Engineer: The target is thioredoxin from Sulfolobales: MSEIESLIREVAERLQQKAEEYGKKKEDATLVLTEENFDEVIRNNKLVLVDCWAEWCAPCHLYEPIYKKVAEKYKGKAVFGRLNVDENQKIADKYSVLNIPTTLIFVNGQLVDSLVGAVDEDTLESTINKYLE

The starting nanobody is: EVQLVESGGGLVQPGGSLRLSCAASGFTDDDYDMGWFRQAPGQEREFVAWIDYLDGITYYSDSAKGRFTISRDNAKNTVYLQMNSLKPEDTGVYFCAKKRATRNYRRSPPSWGQGTQVTVSS

Predicted structure:
Amino acid sequence: MSEIESLIREVAERLQQKAEEYGKKKEDATLVLTEENFDEVIRNNKLVLVDCWAEWCAPCHLYEPIYKKVAEKYKGKAVFGRLNVDENQKIADKYSVLNIPTTLIFVNGQLVDSLVGAVDEDTLESTINKYLE
Amino acid sequence: EVQLVESGGGLVQPGGSLRLSCAASGFTDDDYDMGWFRQAPGQEREFVAWIDYLDGITYYSDSAKGRFTISRDNAKNTVYLQMNSLKPEDTGVYFCAKKRATRNYRRSPPSWGQGTQVTVSS
């Protein structure tokens, strides 16, 4: 009896955690990119932006709400990823990310542009619009 | 090497104030950006406040704006965080960070202090 009750509780906790993760992903217009999913996301989506950031980067923290606001506006038109460069150094090296924040722009799996620094909303949008049909 | 030593933490009641200090010892360089981060138990370290060396521009998290003030004394190589109207959610270990003022993040990685505990409870 108590072992069955413990198993039921464990399963319920797993389901609750999955539901919370699913809800978070649905509400957040940005996707966490890592070495595990980066290539798949870039390859399978026509237009992908990548916000390269790090924990200690103060301008990155101020850029984040601007990036997320634009991500919400362009939901369905582009994929907006976020890449922690301290945790994903191979990707940062591959694309020569030396300054943060940097927004990388991929079209059909190829890096076509980058925005260095905490750019404003107008700059980010005008750059995205260059690569939309 | 430059070492960062935080001080000024402690136990305080809600609504109280604390002033944190972070002194750089050893070799000093006027080209450093400096700031504060904090970490509550079971949470990731989060940004609190930052001050750019070159232009003196300050940055604050949403939770810090209006309550906390970062300032710097270049003669003492010290950065301060004045924390007013403290709340229980401000409880955590406060870390000082220092980074050479350069755009290339890999040429000058940040240095971190060991942290000072701030506890806000009745």

Analyst: All structures and binding effects here are computed predictions, plausible guesses rather than measurements.

Engineer: Numbering each chain sequentially, what do the binder replacements p.Tyr59Thr in CDR2 and p.Pro110Thr in CDR3 do?

Analyst: They are predicted to diminish binding greatly. Originally, Tyr59 rests against the target's Leu62 and Pro110 against its Trp56. Small, polar threonines may cover those hydrophobic side chains poorly, but the variant has no reliable pose to confirm this. The starting sequence remains the working design.

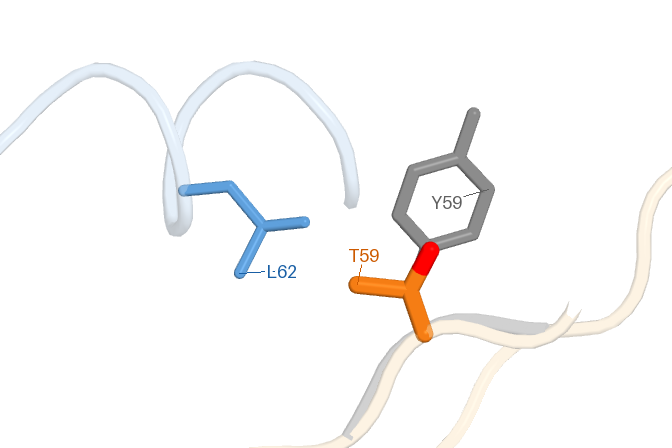
Replacement p.Tyr59Thr is overlaid on the earlier pose, with the old side chain gray, the new one orange and target Leu62 blue. Dashes in these pictures mark polar contacts in a single prediction; only those that persist from model to model count as bonds in the text.

Engineer: What about p.Arg103Ile with p.Tyr105Leu, both in CDR3?

Analyst: That variant is inferior by the score. Arg103 only grazes target Leu98 and Asn99, whereas Tyr105 nestles among target Trp56, Val85, Leu98 and Ile100 and shares a backbone hydrogen bond with Leu98. Leucine may fit that patch less well than a flat ring, though the new contacts are uncertain.

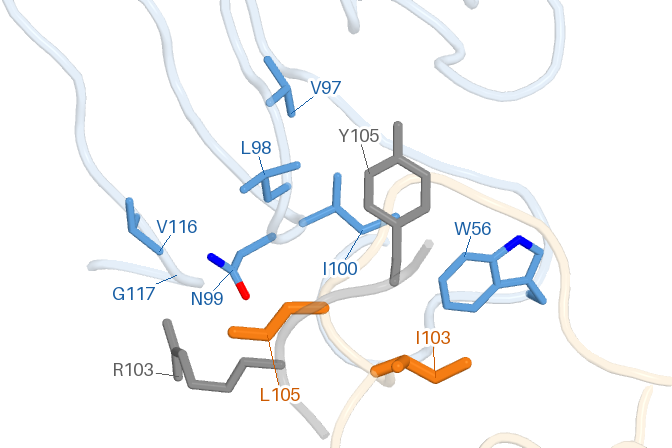
Replacements p.Tyr105Leu and p.Arg103Ile are overlaid on the earlier pose near target Trp56, Leu98, Asn99 and Ile100.

Engineer: And p.Tyr59Phe together with p.Lys99Pro in CDR3?

Analyst: The predicted effect is strongly negative, and the binder cannot be placed with confidence. Phenylalanine keeps the ring that meets target Leu62, dropping only the hydroxyl. Proline removes the long lysine chain lying against target Trp56 and restricts the backbone. That seems the harsher change, but the two are not separated.

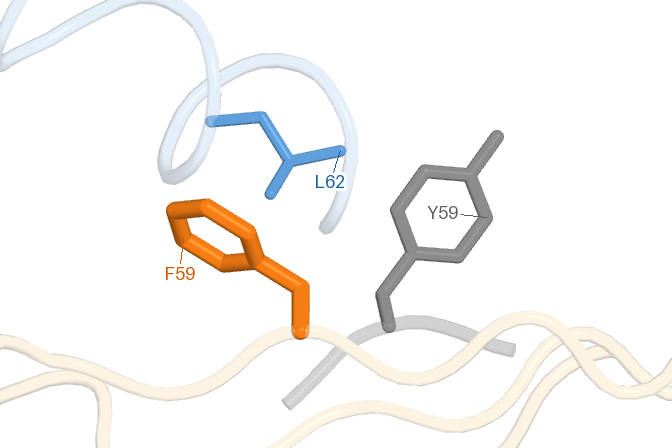
Replacement p.Tyr59Phe appears with target Leu62.

Engineer: How do the neighboring replacements p.Tyr105Phe and p.Arg106Tyr fare?

Analyst: They are expected to hurt. Binder position 105 stays aromatic but loses its hydroxyl, while position 106 loses the positive charge behind its salt bridge to target Asp93. Either loss could matter, and no dependable pose tells them apart.

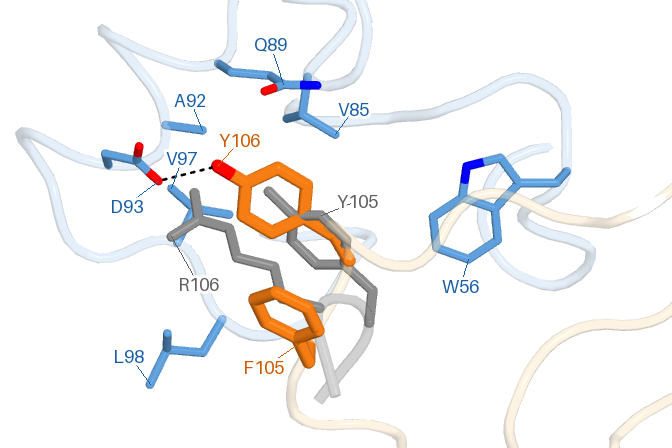
Replacements p.Arg106Tyr and p.Tyr105Phe appear with target Trp56, Val85, Asp93 and Leu98.

Engineer: What happens with p.Arg103Pro and p.Pro109Lys in CDR3?

Analyst: The pair is predicted to diminish binding. The old contacts hardly explain it, since Arg103 is peripheral and Pro109 has no persistent partner on the target. Adding one proline and removing another may reshape the loop, but the resulting pose is uncertain.

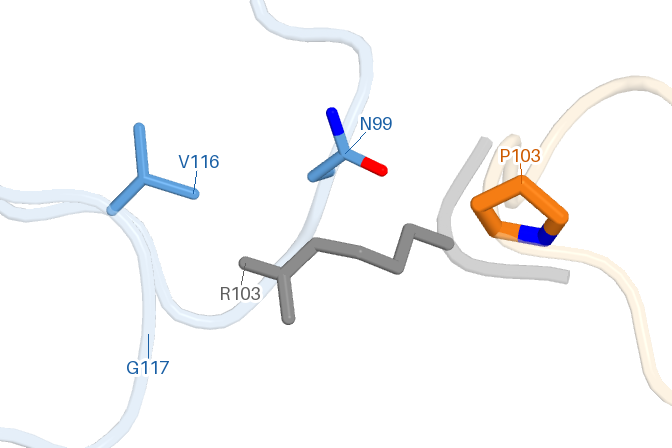
Replacement p.Arg103Pro is shown with target Asn99, Val116 and Gly117.

Engineer: Suppose p.Arg103Pro comes with p.Ile57Thr in CDR2 instead?

Analyst: The result is about level by the score, so the working design stays. Binder position 57 has no steady contact before or after. Pro103 gives up the light touch on target Leu98 and Asn99, while binder Arg107 gains packing against Leu98. This suggests Arg103 is dispensable, and casts suspicion on p.Pro109Lys in the previous variant.

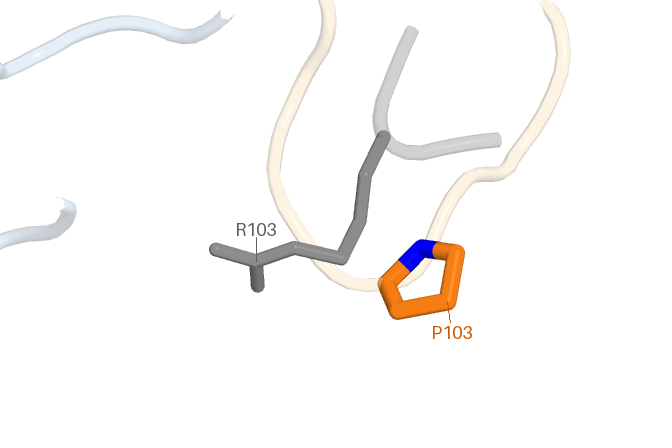
Replacement p.Arg103Pro is shown with the old binder overlaid on the new pose and no target residue near enough to draw.

Engineer: What do p.Tyr105Val and p.Pro110Tyr give?

Analyst: A variant far inferior by the score, with no trustworthy pose. Both original residues touch target Trp56. Valine has much less reach than Tyr105, and tyrosine is much bulkier than Pro110, so the pair might leave a gap at one spot and crowd another.

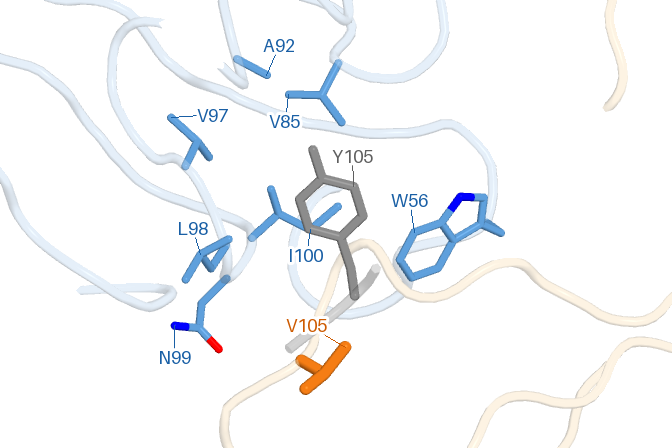
Replacement p.Tyr105Val is overlaid on the earlier pose among target Trp56, Val85, Leu98 and Ile100.

Engineer: How about p.Tyr59Arg with p.Arg103Leu?

Analyst: They are expected to hurt badly. A flexible, charged side chain replaces the ring beside target Leu62, plausibly a poor match for a hydrophobic neighbor. Leu103 replaces a residue with only marginal contact. Where either new side chain settles is unclear.

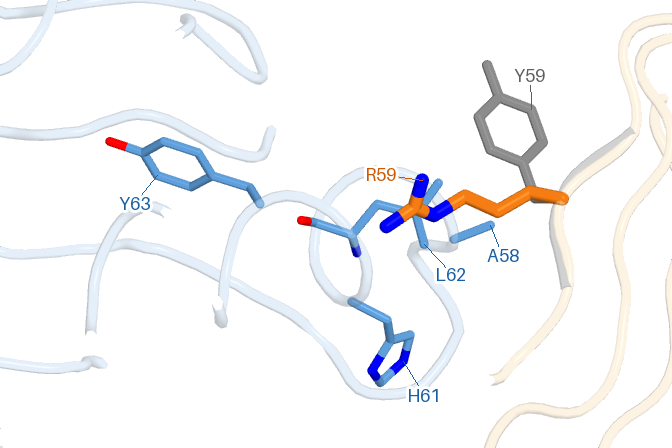
Replacement p.Tyr59Arg is overlaid on the earlier pose beside target Ala58, His61, Leu62 and Tyr63.

Engineer: And p.Arg103Gln with p.Pro110Leu?

Analyst: Binding is predicted to diminish sharply, and no clear pose emerges. Leucine is hydrophobic, like the proline that lies against target Trp56, but it is longer and leaves the backbone freer. Shape may therefore matter here, although the glutamine could also contribute.

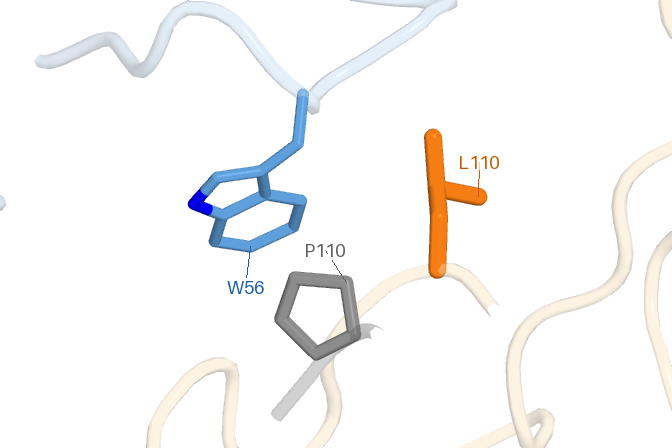
Replacement p.Pro110Leu appears beside target Trp56.

Engineer: What is the effect of p.Arg103Thr and p.Tyr105Ile?

Analyst: The predicted effect is strongly negative, with the binder's placement unresolved. Leucine, valine and isoleucine at binder position 105 all appear in inferior variants, each with a second replacement. Hydrophobicity alone seems insufficient to replace Tyr105 against target Trp56, Val85, Leu98 and Ile100.

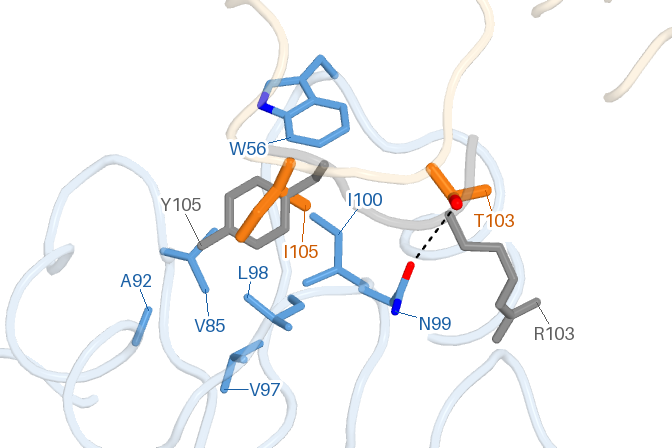
Replacements p.Tyr105Ile and p.Arg103Thr appear with target Trp56, Val85, Leu98 and Ile100.

Engineer: What about p.Trp50Gln in CDR2 with p.Asn104Gly in CDR3?

Analyst: That pair is inferior by the score. Trp50 covers target Ala58, while Asn104 merely brushes target Leu98 and Asn99. A broad indole ring probably shields the small alanine better than polar glutamine does, though there is no firm pose to check.

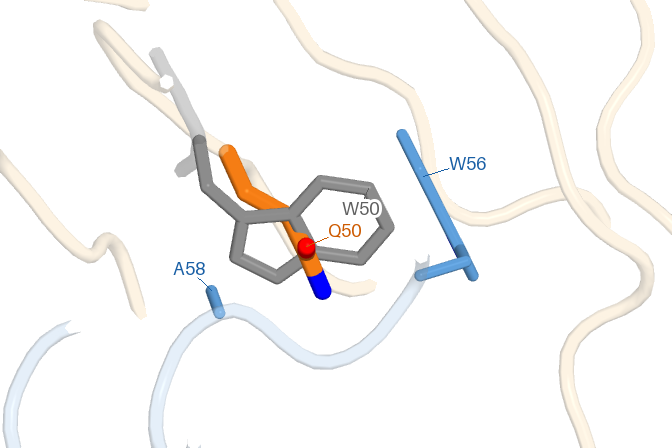
Replacement p.Trp50Gln is shown with target Trp56 and Ala58.

Engineer: How does combining p.Arg103Gln and p.Arg106Tyr turn out?

Analyst: It is expected to hurt greatly. CDR3 loses two positive charges, including the partner of target Asp93, and its new contacts cannot be assigned. Both variants carrying Tyr106 fall behind, which hints that arginine is useful there without isolating its role.

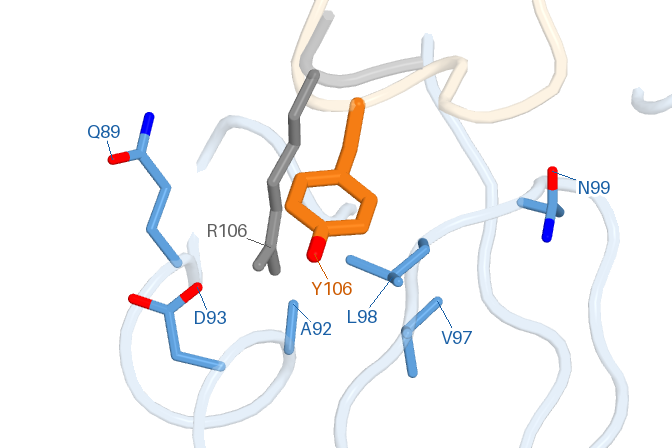
Replacement p.Arg106Tyr is overlaid on the earlier pose near target Gln89, Ala92, Asp93 and Leu98.

Engineer: What happens with p.Asn104Gly and p.Tyr105His?

Analyst: They are predicted to boost binding, and this becomes the working design. Gly104 just brushes target Asn99. His105 trades the tyrosine's contacts for packing against target Pro59, and its backbone hydrogen bond goes to target Ile100 instead of Leu98. Binder Arg106 gains a backbone hydrogen bond to target Asn99. Glycine's flexibility and the smaller ring may together let the loop settle differently along the target's backbone, but neither earns the credit alone.

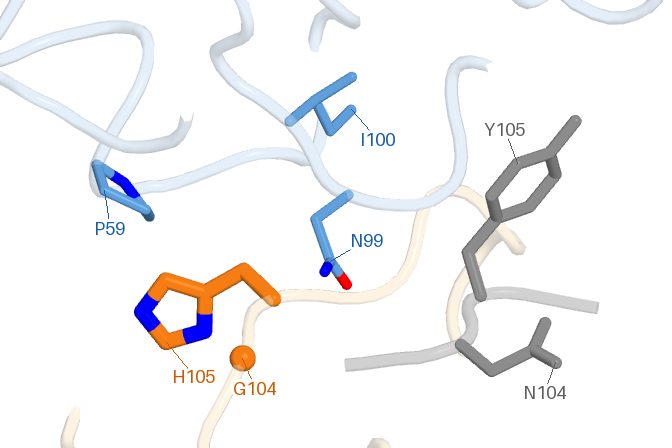
Replacements p.Tyr105His and p.Asn104Gly appear with target Pro59, Asn99 and Ile100, the old binder overlaid on the new pose.

Engineer: On that background, what do p.Trp50Ala and the CDR3 replacement p.Ser108Glu do?

Analyst: The variant is far inferior by the score and is not kept. Alanine removes the ring covering target Ala58, and glutamate puts a charge where serine skims target Trp56. No reliable pose results. Both variants lacking Trp50 do poorly, consistent with a need for its broad surface.

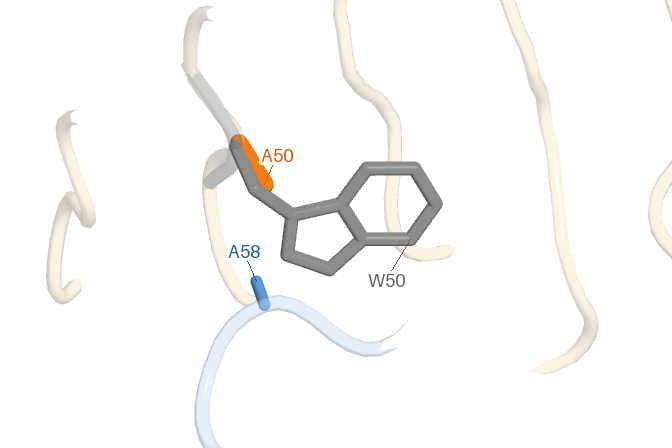
Replacement p.Trp50Ala is overlaid on the earlier pose beside target Ala58.

Engineer: And p.Ser108Tyr with p.Pro110Val?

Analyst: The predicted effect is positive, so both join the working design. Tyr108 still only skims target Trp56, and Val110 packs against it as proline does. The differences lie elsewhere. Target Glu55 gains packing from framework Phe37 and a salt bridge from framework Arg45, a bridge also seen in the starting design. Binder Arg106 picks up target Leu98, while binder Tyr59 leaves target Leu62 and binder Arg107 loses packing against target Ala92 and Val97.

Compact, nonpolar valine may suit position 110 better than polar threonine or larger leucine and tyrosine, though each comes with another replacement.

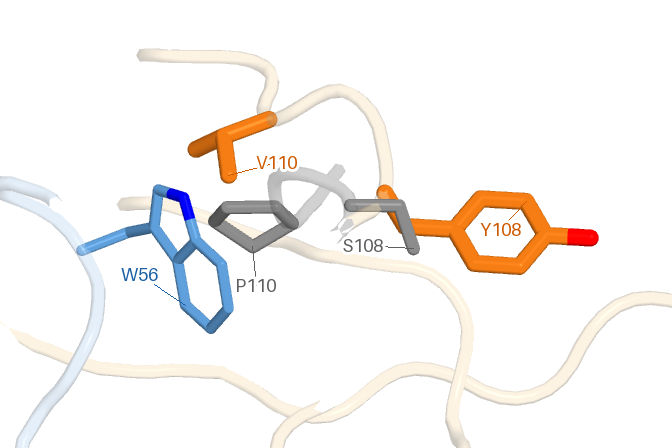
Replacements p.Pro110Val and p.Ser108Tyr appear with target Trp56.

Engineer: What about p.Gly104Pro and p.Arg106Val?

Analyst: They are predicted to diminish binding greatly. Pro104 packs against target Leu98, where glycine only brushes Asn99. Val106 touches target Leu98 and Ile100 but lacks the arginine's backbone hydrogen bond to Asn99. Binder His105 loses both target Pro59 and its bond to Ile100, and binder Arg107 loses target Val85. A stiffer loop may be gaining hydrophobic contact at the cost of its backbone alignment.

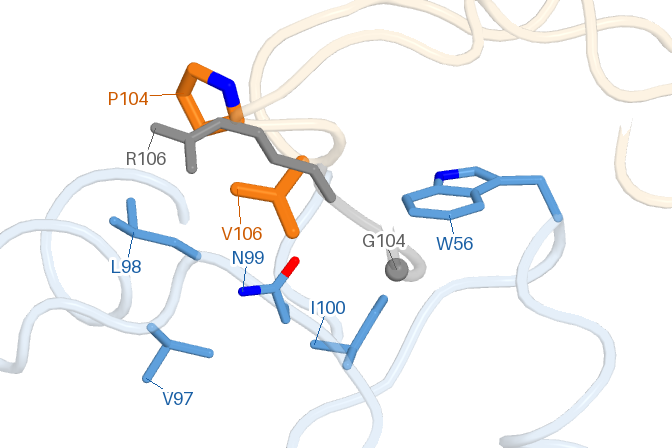
Replacements p.Arg106Val and p.Gly104Pro appear with target Leu98, Asn99 and Ile100, the old binder overlaid on the new pose.

Engineer: How do p.Arg106Thr and p.Arg107Asn in CDR3 compare with the working design?

Analyst: They are far inferior by the score. In the working design, Arg107 lies against target Val85 and Leu98, forms a salt bridge with Asp93, and hydrogen bonds to the backbone of Val97 and Leu98. Short, neutral Asn107 holds none of these. Thr106 takes up bonds to that same backbone and packs against target Leu98 and Ile100, and binder Tyr59 regains target Leu62. However, binder His105 again loses target Pro59 and Ile100. The gains apparently cannot offset losing both anchors.

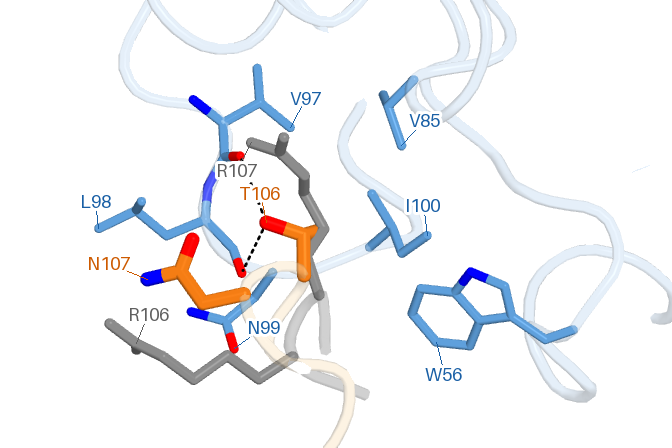
Replacements p.Arg106Thr and p.Arg107Asn appear with target Val85, Val97, Leu98 and Ile100, the old binder overlaid on the new pose.

Engineer: What do p.Thr58Ile in CDR2 and p.Tyr108Leu give?

Analyst: They are expected to help, and both are carried forward. Binder position 58 has no steady target contact either way, and Leu108 drops the faint touch on target Trp56. Binder Arg107 regains packing against target Val97, while binder Arg106 leaves target Leu98. These contacts do not clearly explain the gain, which may be indirect.

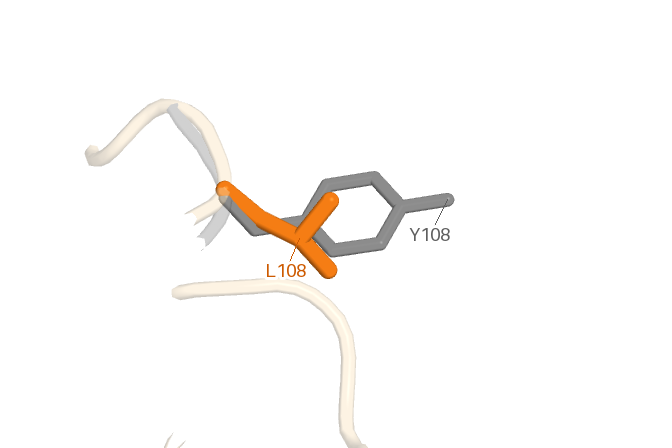
Replacement p.Tyr108Leu is shown with no target residue near enough to draw.

Engineer: Which design is best overall?

Analyst: The one carrying p.Thr58Ile, p.Asn104Gly, p.Tyr105His, p.Ser108Leu and p.Pro110Val. It is far superior to the start by the score, and its interface is predicted with confidence.

Its sequence is: EVQLVESGGGLVQPGGSLRLSCAASGFTDDDYDMGWFRQAPGQEREFVAWIDYLDGIIYYSDSAKGRFTISRDNAKNTVYLQMNSLKPEDTGVYFCAKKRATRGHRRLPVSWGQGTQVTVSS

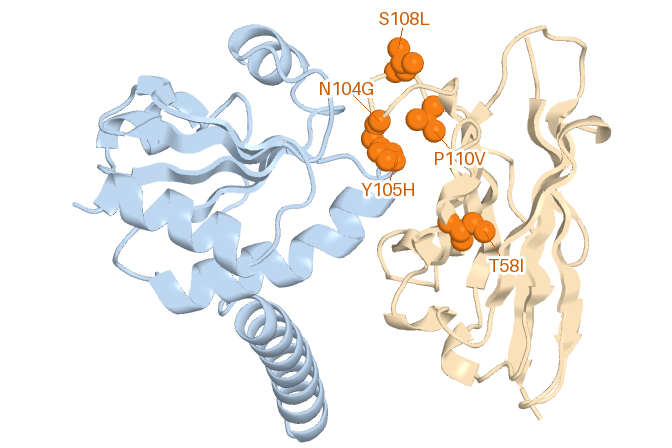
The final complex shows the target in pale blue and the binder in pale orange, with side chains that differ from the start as orange spheres.

Engineer: What does this target want from a binder?

Analyst: The predictions favor a CDR3 that hydrogen bonds along the target's loop from Val97 to Ile100. In the binder, that means flexible Gly104, a compact His105 ring against target Trp56 and Pro59, and Arg106 with its backbone bond to target Asn99. Long, positive Arg107 supplies packing, hydrogen bonds and the salt bridge to target Asp93.

They also favor surrounding target Trp56 with the binder's Phe37, Lys99 and small, nonpolar Val110. Target Glu55 takes a countercharge from binder Arg45 and packing from binder Phe37 and Trp112. The binder's aromatic Phe47, Trp50 and Tyr59 cover target Ala58, with Phe47 reaching target His61 and Tyr59 reaching target Pro59.

Because the replacements come in pairs, individual blame is tentative. Still, the predictions argue against shrinking binder Trp50, stripping the ring from Tyr59, putting proline at 99 or 104, placing aliphatic side chains at 105, making 110 bulky or polar, and giving up the arginines at 106 and 107.